# Substitutions in a minibinder against an HMA domain-containing protein

The target, an HMA domain-containing protein from Pseudomonadota (possibly one domain of it): MNISDVMIHINESLSEEARTSLENTLRKVEGVVSPKFNAGKEHLLVIAYDTETTSTAALLEQARAAGYTAQLVGM

The starting design, an 89-residue helical minibinder: SSPESQERVRQAVLQLLYLVSKLEKQGKSEEEILNAIVAFVAKAFRKMSPKDQEEFVERAKNMMQDPELFMKAVEIAMKLLAREAKAAQ

Co-folded model of the target and the binder:
């Protein structure tokens, strides 16, 4: 098992519905364990993922493919 | 806490998230998932300082899909650990 996490900042101010929709989309991506927007920080998406199946670059592109302006956040 | 302790807490949280995700994909019931979290938390807490336990709970709560179920599991795990400590006195 090789699980890691990544934080993605999304520029847009997303509604609760839009955040839930993106989480559901990410949940379907192979290798994603847990996508979650931080409570009270609507711009910060944290994703736990399997490093052997997917990558931070692939997850970032998923957010951008959904139409959002997004960046990886350094820890 | 130390960088090593913080990393162990982070890894414990990721392992819990992985466990829950697998059980959900297997179609396990909410009760089965709750019991699995209780067992995981009780086991993890035996190896953690009170400060590390607090960090674990806060981090896991912020990353869990169902934080209410997680917090219920934490409460149950803490009661089990308290009963164990009293019995061993």
């Amino acid at each position: 098992m090789n699980i890691s996490d990544v934080m993605i900042h999304i520029n847009e101010s997303l509604s609760e519905e839009a955040r839930t929709s993106l989480e559901n989309t990410l949940r379907k991506v192979e290798g994603v364990v847990s996508p979650k927007f931080n409570a009270g920080k609507e711009h910060l998406l944290v994703i736990a993922y399997d490093t052997e199946t997917t990558s931070t670059a692939a997850l970032l592109e998923q957010a951008r493919a959904a139409g959002y302006t997004a960046q990886l956040v350094g820890m | 806490s130390s960088p090593e302790s913080q990393e162990r807490v982070r890894q414990a949280v990721l392992q819990l998230l992985y466990l829950v995700s697998k059980l959900e994909k297997q179609g396990k019931s909410e009760e089965e998932i709750l019991n699995a979290i209780v067992a995981f938390v009780a086991k993890a807490f035996r190896k953690m300082s009170p400060k590390d336990q607090e960090e674990f709970v806060e981090r896991a709560k912020n990353m869990m899909q169902d934080p209410e179920l997680f917090m219920k599991a934490v409460e149950i795990a803490m009661k089990l650990l308290a009963r164990e400590a009293k019995a061993a006195q």

All structures and binding outcomes here are computed predictions, not laboratory measurements.

The site lies mostly on the target's β-strands. From the binder's first helix, Arg10, Leu14, Gln15 and Tyr18 meet the target's N-terminal stretch, Met1 to Asp5, while Leu17 and Ser21 rest on target Ser34 and Val33, respectively. Binder Met63, in the third helix, lies against target Val46, and binder Gln65, in the following loop, reaches target Arg27.

Each mutant is built on, and compared with, the best design so far, called the working design. All substitutions are in the binder.

## Asn62Gln and Met64Asp

For this mutant, we'd expect binding on par with the starting design's. Position 62, in the third helix, only grazes target Lys36 and Asn38 with either amide. In the loop, Asp64 gains a backbone hydrogen bond to target Lys36, and nearby Met63 settles against target Asp5. The added contacts bring no evident advantage, and neither substitution is kept.

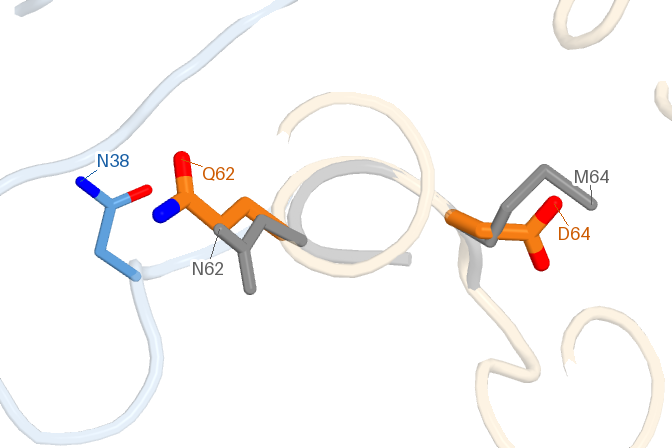
Asn62Gln and Met64Asp near target Asn38, with old side chains in gray, new ones in orange and target residues in blue. These views use one predicted model apiece and draw its polar contacts as dashes; the text goes by what most predictions agree on, which may be fewer bonds.

## Tyr18Ile, Met64Leu and Pro67Ile

These substitutions would seem to leave predicted affinity lower. Tyr18 originally covers target Met1 and Ile3, whereas Met64 only brushes the target and Pro67, in the fourth helix, makes no lasting contact. The mutant cannot be placed reliably on the target. Losing the tyrosine's reach may matter, but the three effects cannot be separated, and all three substitutions are dropped.

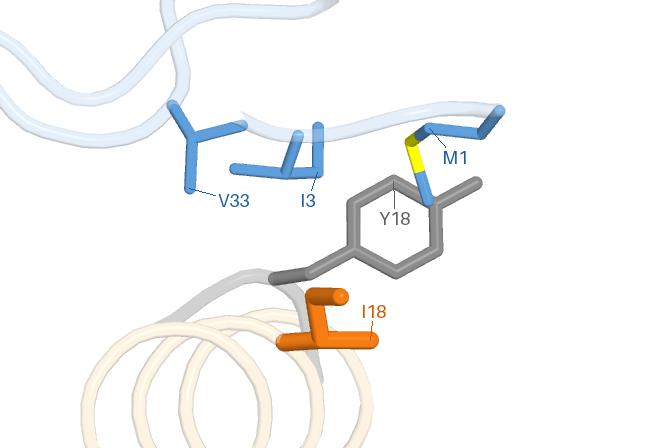
Tyr18Ile beside target Met1, Ile3 and Val33.

## Met63Glu

With Met63Glu, the binder is predicted to underperform the working design. Methionine touches target Val46 and makes a backbone hydrogen bond to target Ser34; with glutamate, no dependable binding arrangement emerges. A plausible reason is that a carboxylate suits neither the hydrophobic valine nor the negative charge of nearby target Asp5. Methionine stays.

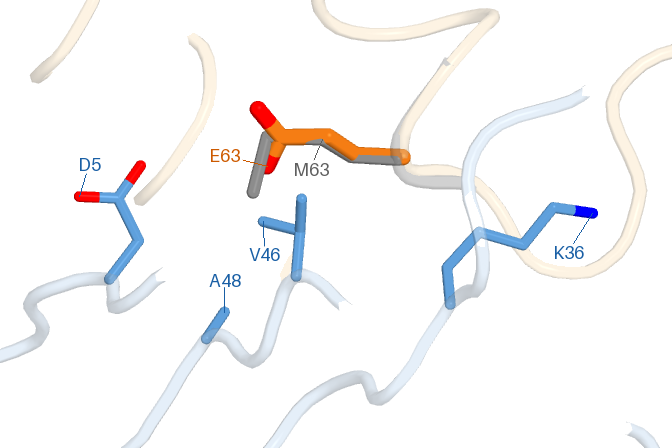
Met63Glu, overlaid on the earlier design's pose, with target Asp5, Lys36, Val46 and Ala48.

## Leu14Gln

Per the model, Leu14Gln probably lowers affinity. Leucine lies across target Ile3, Ser4 and Asp5, and without it the binder's placement becomes uncertain. Glutamine is similar in size, so the likely problem is polarity: burying an amide is costly unless it finds hydrogen-bond partners. Leucine is retained.

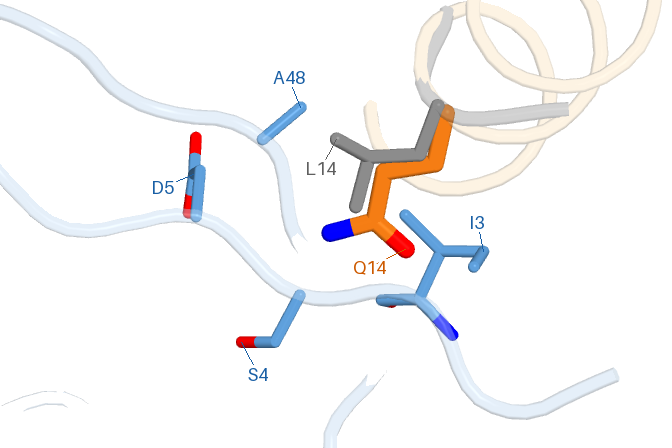
Leu14Gln, overlaid on the earlier design's pose, with target Ile3, Ser4, Asp5 and Ala48.

## Ser21Trp

For the Ser21Trp mutant, we'd expect stronger binding than the working design's. Both residues sit against target Val33, but the broad indole ring presumably buries more of this hydrophobic side chain than a small, polar serine can. This mutant becomes the working design.

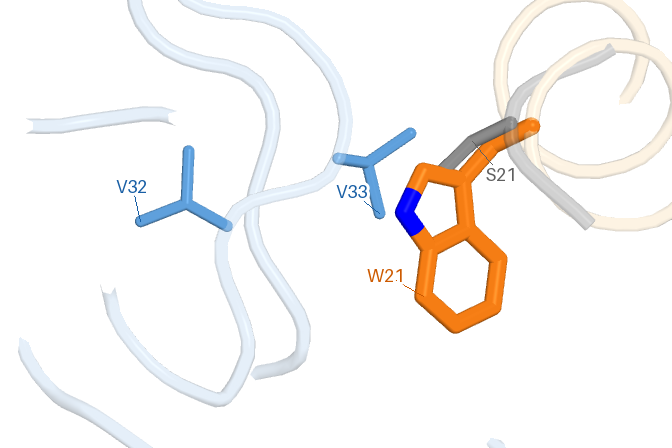
Ser21Trp beside target Val32 and Val33.

## Glu30Arg

It would seem that Glu30Arg leaves predicted affinity where it was. This second-helix position has no consistent contact with the target before or after, which probably explains why reversing its charge matters little. Glutamate stays.

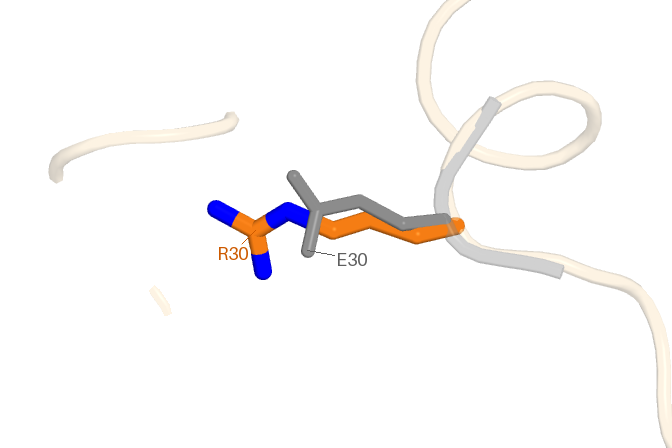
Glu30Arg, with no target residue close enough to draw.

## Leu14Tyr, Leu17Val and Pro67Trp

As modelled, this mutant underperforms the working design. Tyr14 keeps leucine's partners and adds a hydrogen bond to target Asp5. The shorter Val17 only skims target Ser34, where Leu17 made solid contact, and Trp67, like proline, hardly reaches target Lys36.

Elsewhere, binder Lys61 and Asn62 gain backbone hydrogen bonds, but Arg10 and Gln65 lose hydrogen bonds to target Ser4 and Ser34, and Met63 trades target Val46 for Asp5. The interface appears to rearrange at a net cost that cannot be pinned on one substitution. None is kept.

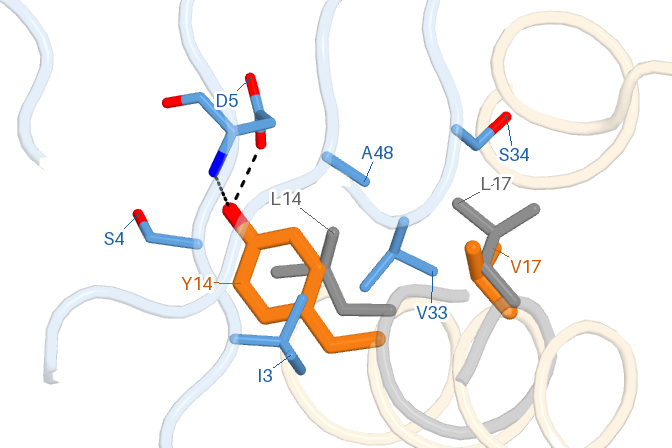
Leu14Tyr and Leu17Val with target Ile3, Ser4, Asp5, Val33, Ser34 and Ala48.

## Tyr18Met, Met63Arg and Ala82Leu

Per the model, this combination probably boosts affinity. Arg63 still lies against target Val46 and adds a salt bridge to target Asp5. Met18 covers target Met1 and Ile3 as tyrosine did, and position 82, in the fourth helix, stays out of the interface. Binder Trp21 now also reaches target Met1, while Met64 and Gln65 give up hydrogen bonds along target Ser34 to Lys36.

The salt bridge is a tempting explanation, though this mutant alone cannot establish it. All three substitutions enter the working design.

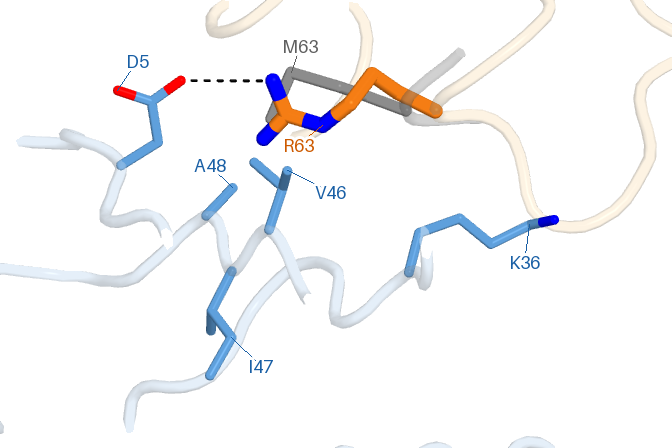
Met63Arg among target Asp5, Lys36, Val46, Ile47 and Ala48.

## Trp21Asp

For Trp21Asp, we'd expect much weaker binding than the working design's. Tryptophan spans target Met1 and Val33 and hydrogen-bonds to the backbone of target Val32. Aspartate keeps only the Val33 contact, and binder Leu14 slips off target Ser4 and Asp5. This suggests that the large ring helps seat the first helix, so Trp21 stays.

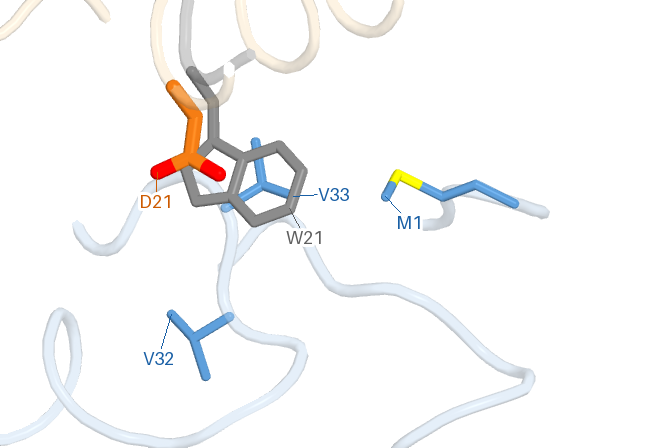
Trp21Asp beside target Met1, Val32 and Val33.

## Leu14Arg

Leu14Arg would seem to leave predicted affinity far lower. Arg14 still touches target Ile3 and forms a salt bridge with target Asp5, but it loses target Ser4, and binder Arg10 loses its own bridge to that aspartate. One ion pair thus replaces another, apparently at the price of putting a charge where a nonpolar side chain fits better. Leu14 remains.

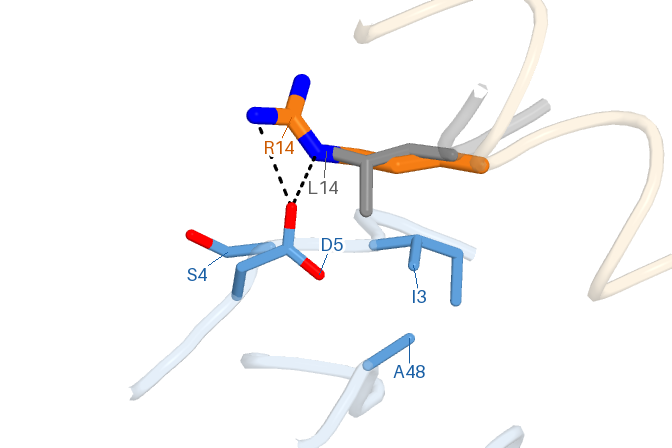
Leu14Arg with target Ile3, Ser4, Asp5 and Ala48.

## Glu55Leu and Arg83Lys

With this pair, the binder is predicted to outperform the working design. Neither position 55, in the third helix, nor position 83, in the fourth, steadily touches the target before or after, so the contacts do not explain the gain. Both substitutions are carried forward.

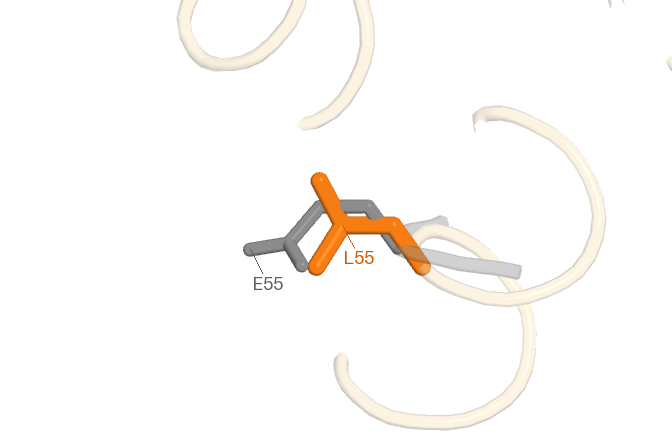
Glu55Leu, with no target residue near enough to show.

## Arg63Met

Per the model, Arg63Met probably lowers affinity sharply. Methionine keeps the contact with target Val46 but cannot form the salt bridge to target Asp5. Backbone hydrogen bonds to target Ser34 and Pro35 return, and the one to target Lys36 passes from binder Asn62 to Met64, evidently without compensating.

This reversion isolates arginine's contribution. Since glutamate fares worse than methionine and arginine better, charge complementarity is the likely explanation. Arg63 is retained.

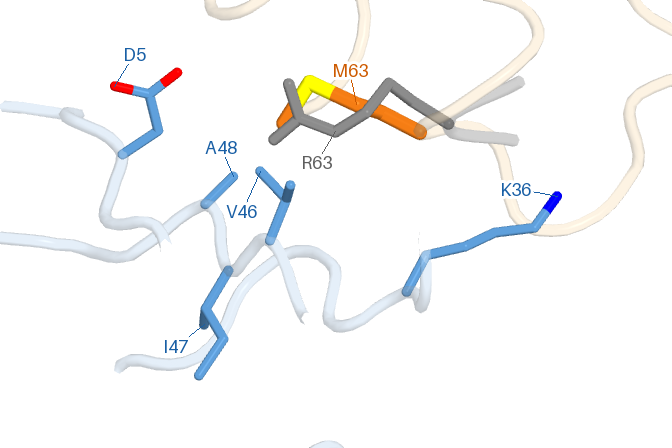
Arg63Met among target Asp5, Lys36, Val46, Ile47 and Ala48.

## Leu14Asp and Met18Ile

For this mutant, we'd expect far weaker binding than the working design's. Leu14 and Met18 together cover target Met1 and Ile3 to Asp5, and their replacements yield no trustworthy complex. Aspartate would bring a like charge close to target Asp5, although Ile18 may share the blame. Both are discarded.

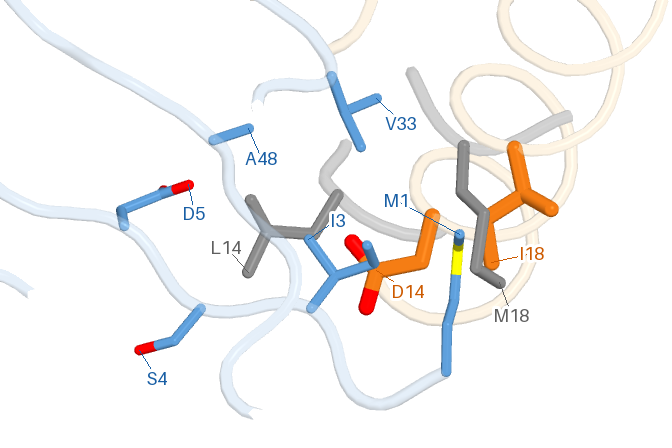
Leu14Asp and Met18Ile with target Met1, Ile3, Ser4, Asp5, Val33 and Ala48.

## Met18Tyr, Trp21Asp and Arg63Met

Together, these appear to leave computed affinity much lower. Tyr18 preserves the contacts with target Met1 and Ile3. Asp21, however, loses target Met1 and Val32, and Met63 touches target Asp5 without a salt bridge as the neighboring hydrogen bonds reshuffle. Those two substitutions are each very costly alone, so tyrosine need not be at fault. The working design is unchanged.

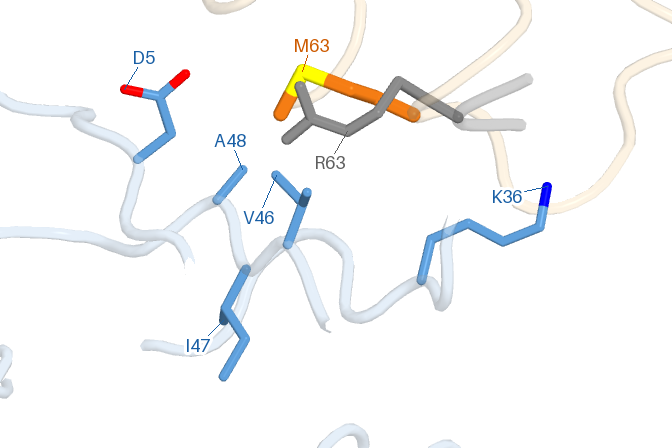
Arg63Met in the triple mutant, with target Asp5, Lys36, Val46, Ile47 and Ala48.

## Gln11Arg

With Gln11Arg, the binder is predicted to perform like the working design. Glutamine, in the first helix, has no regular partner on the target, while arginine hydrogen-bonds to the backbone of target Ile3. That bond may do little more than replace one to water. The substitution is not adopted.

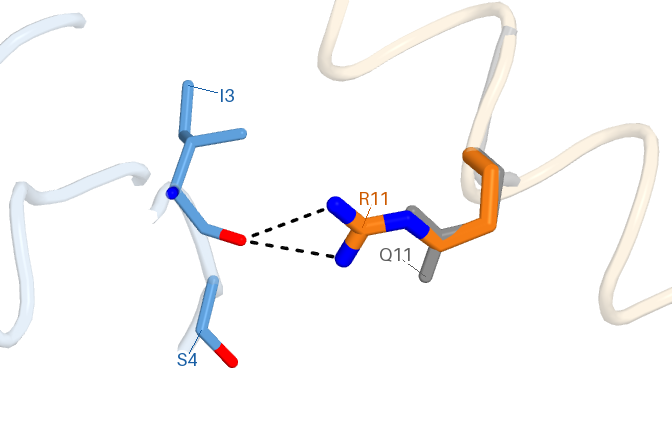
Gln11Arg beside target Ile3 and Ser4.

## Gln65Glu

Per the model, Gln65Glu probably does not alter affinity. The loop's hydrogen bond to target Arg27 becomes a salt bridge, whose extra attraction may be offset by the cost of stripping water from the charges. Gln65 stays.

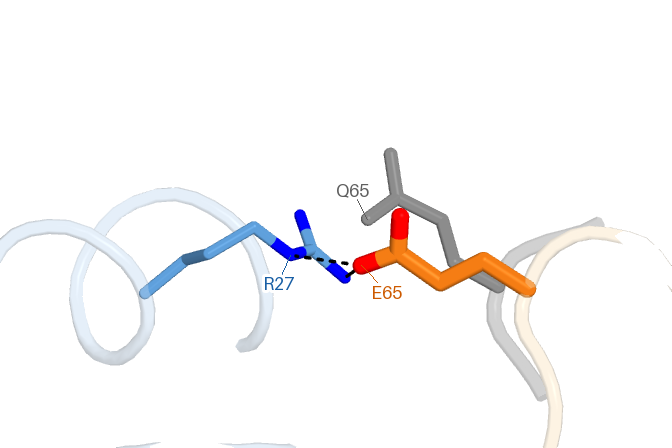
Gln65Glu beside target Arg27.

## The final design

The best design is the one reached with Glu55Leu and Arg83Lys, which also carries Tyr18Met, Ser21Trp, Met63Arg and Ala82Leu. It is predicted to bind far better than the start, with a confidently modelled interface.

Its sequence: SSPESQERVRQAVLQLLMLVWKLEKQGKSEEEILNAIVAFVAKAFRKMSPKDQELFVERAKNRMQDPELFMKAVEIAMKLLLKEAKAAQ

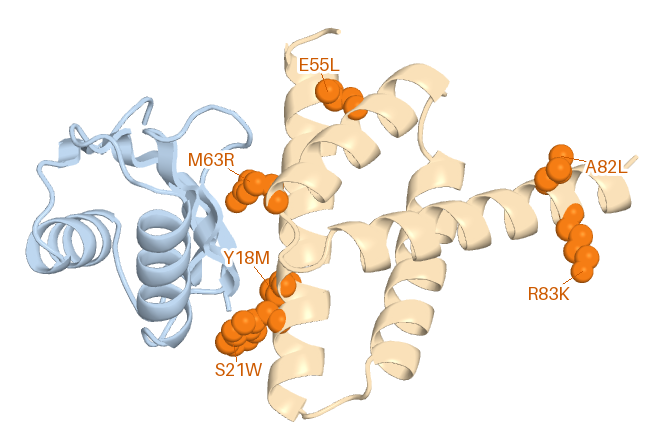
The final complex, with the target in pale blue, the binder in pale orange and side chains that differ from the start as orange spheres.

## What this target wants from a binder

The predictions favor a hydrophobic face on the binder's first helix. Leucine suits position 14, over target Ile3 to Asp5, and tryptophan suits position 21, across target Met1 and Val33. Leu17 and Met18 complete the face, although neither position is varied alone.

They also favor positive charge around target Asp5, supplied by binder Arg10 and Arg63, the latter also resting on target Val46. Binder Asn62 adds a backbone hydrogen bond to target Lys36, and either glutamine or glutamate at position 65 can pair with target Arg27. Leu55 and Lys83 help as a pair, for unclear reasons.

The predictions argue against polar or charged residues at position 14, small polar ones at 21, and glutamate or methionine in place of arginine at 63. An added hydrogen bond or salt bridge is no guarantee of better predicted binding, especially when it displaces an existing contact.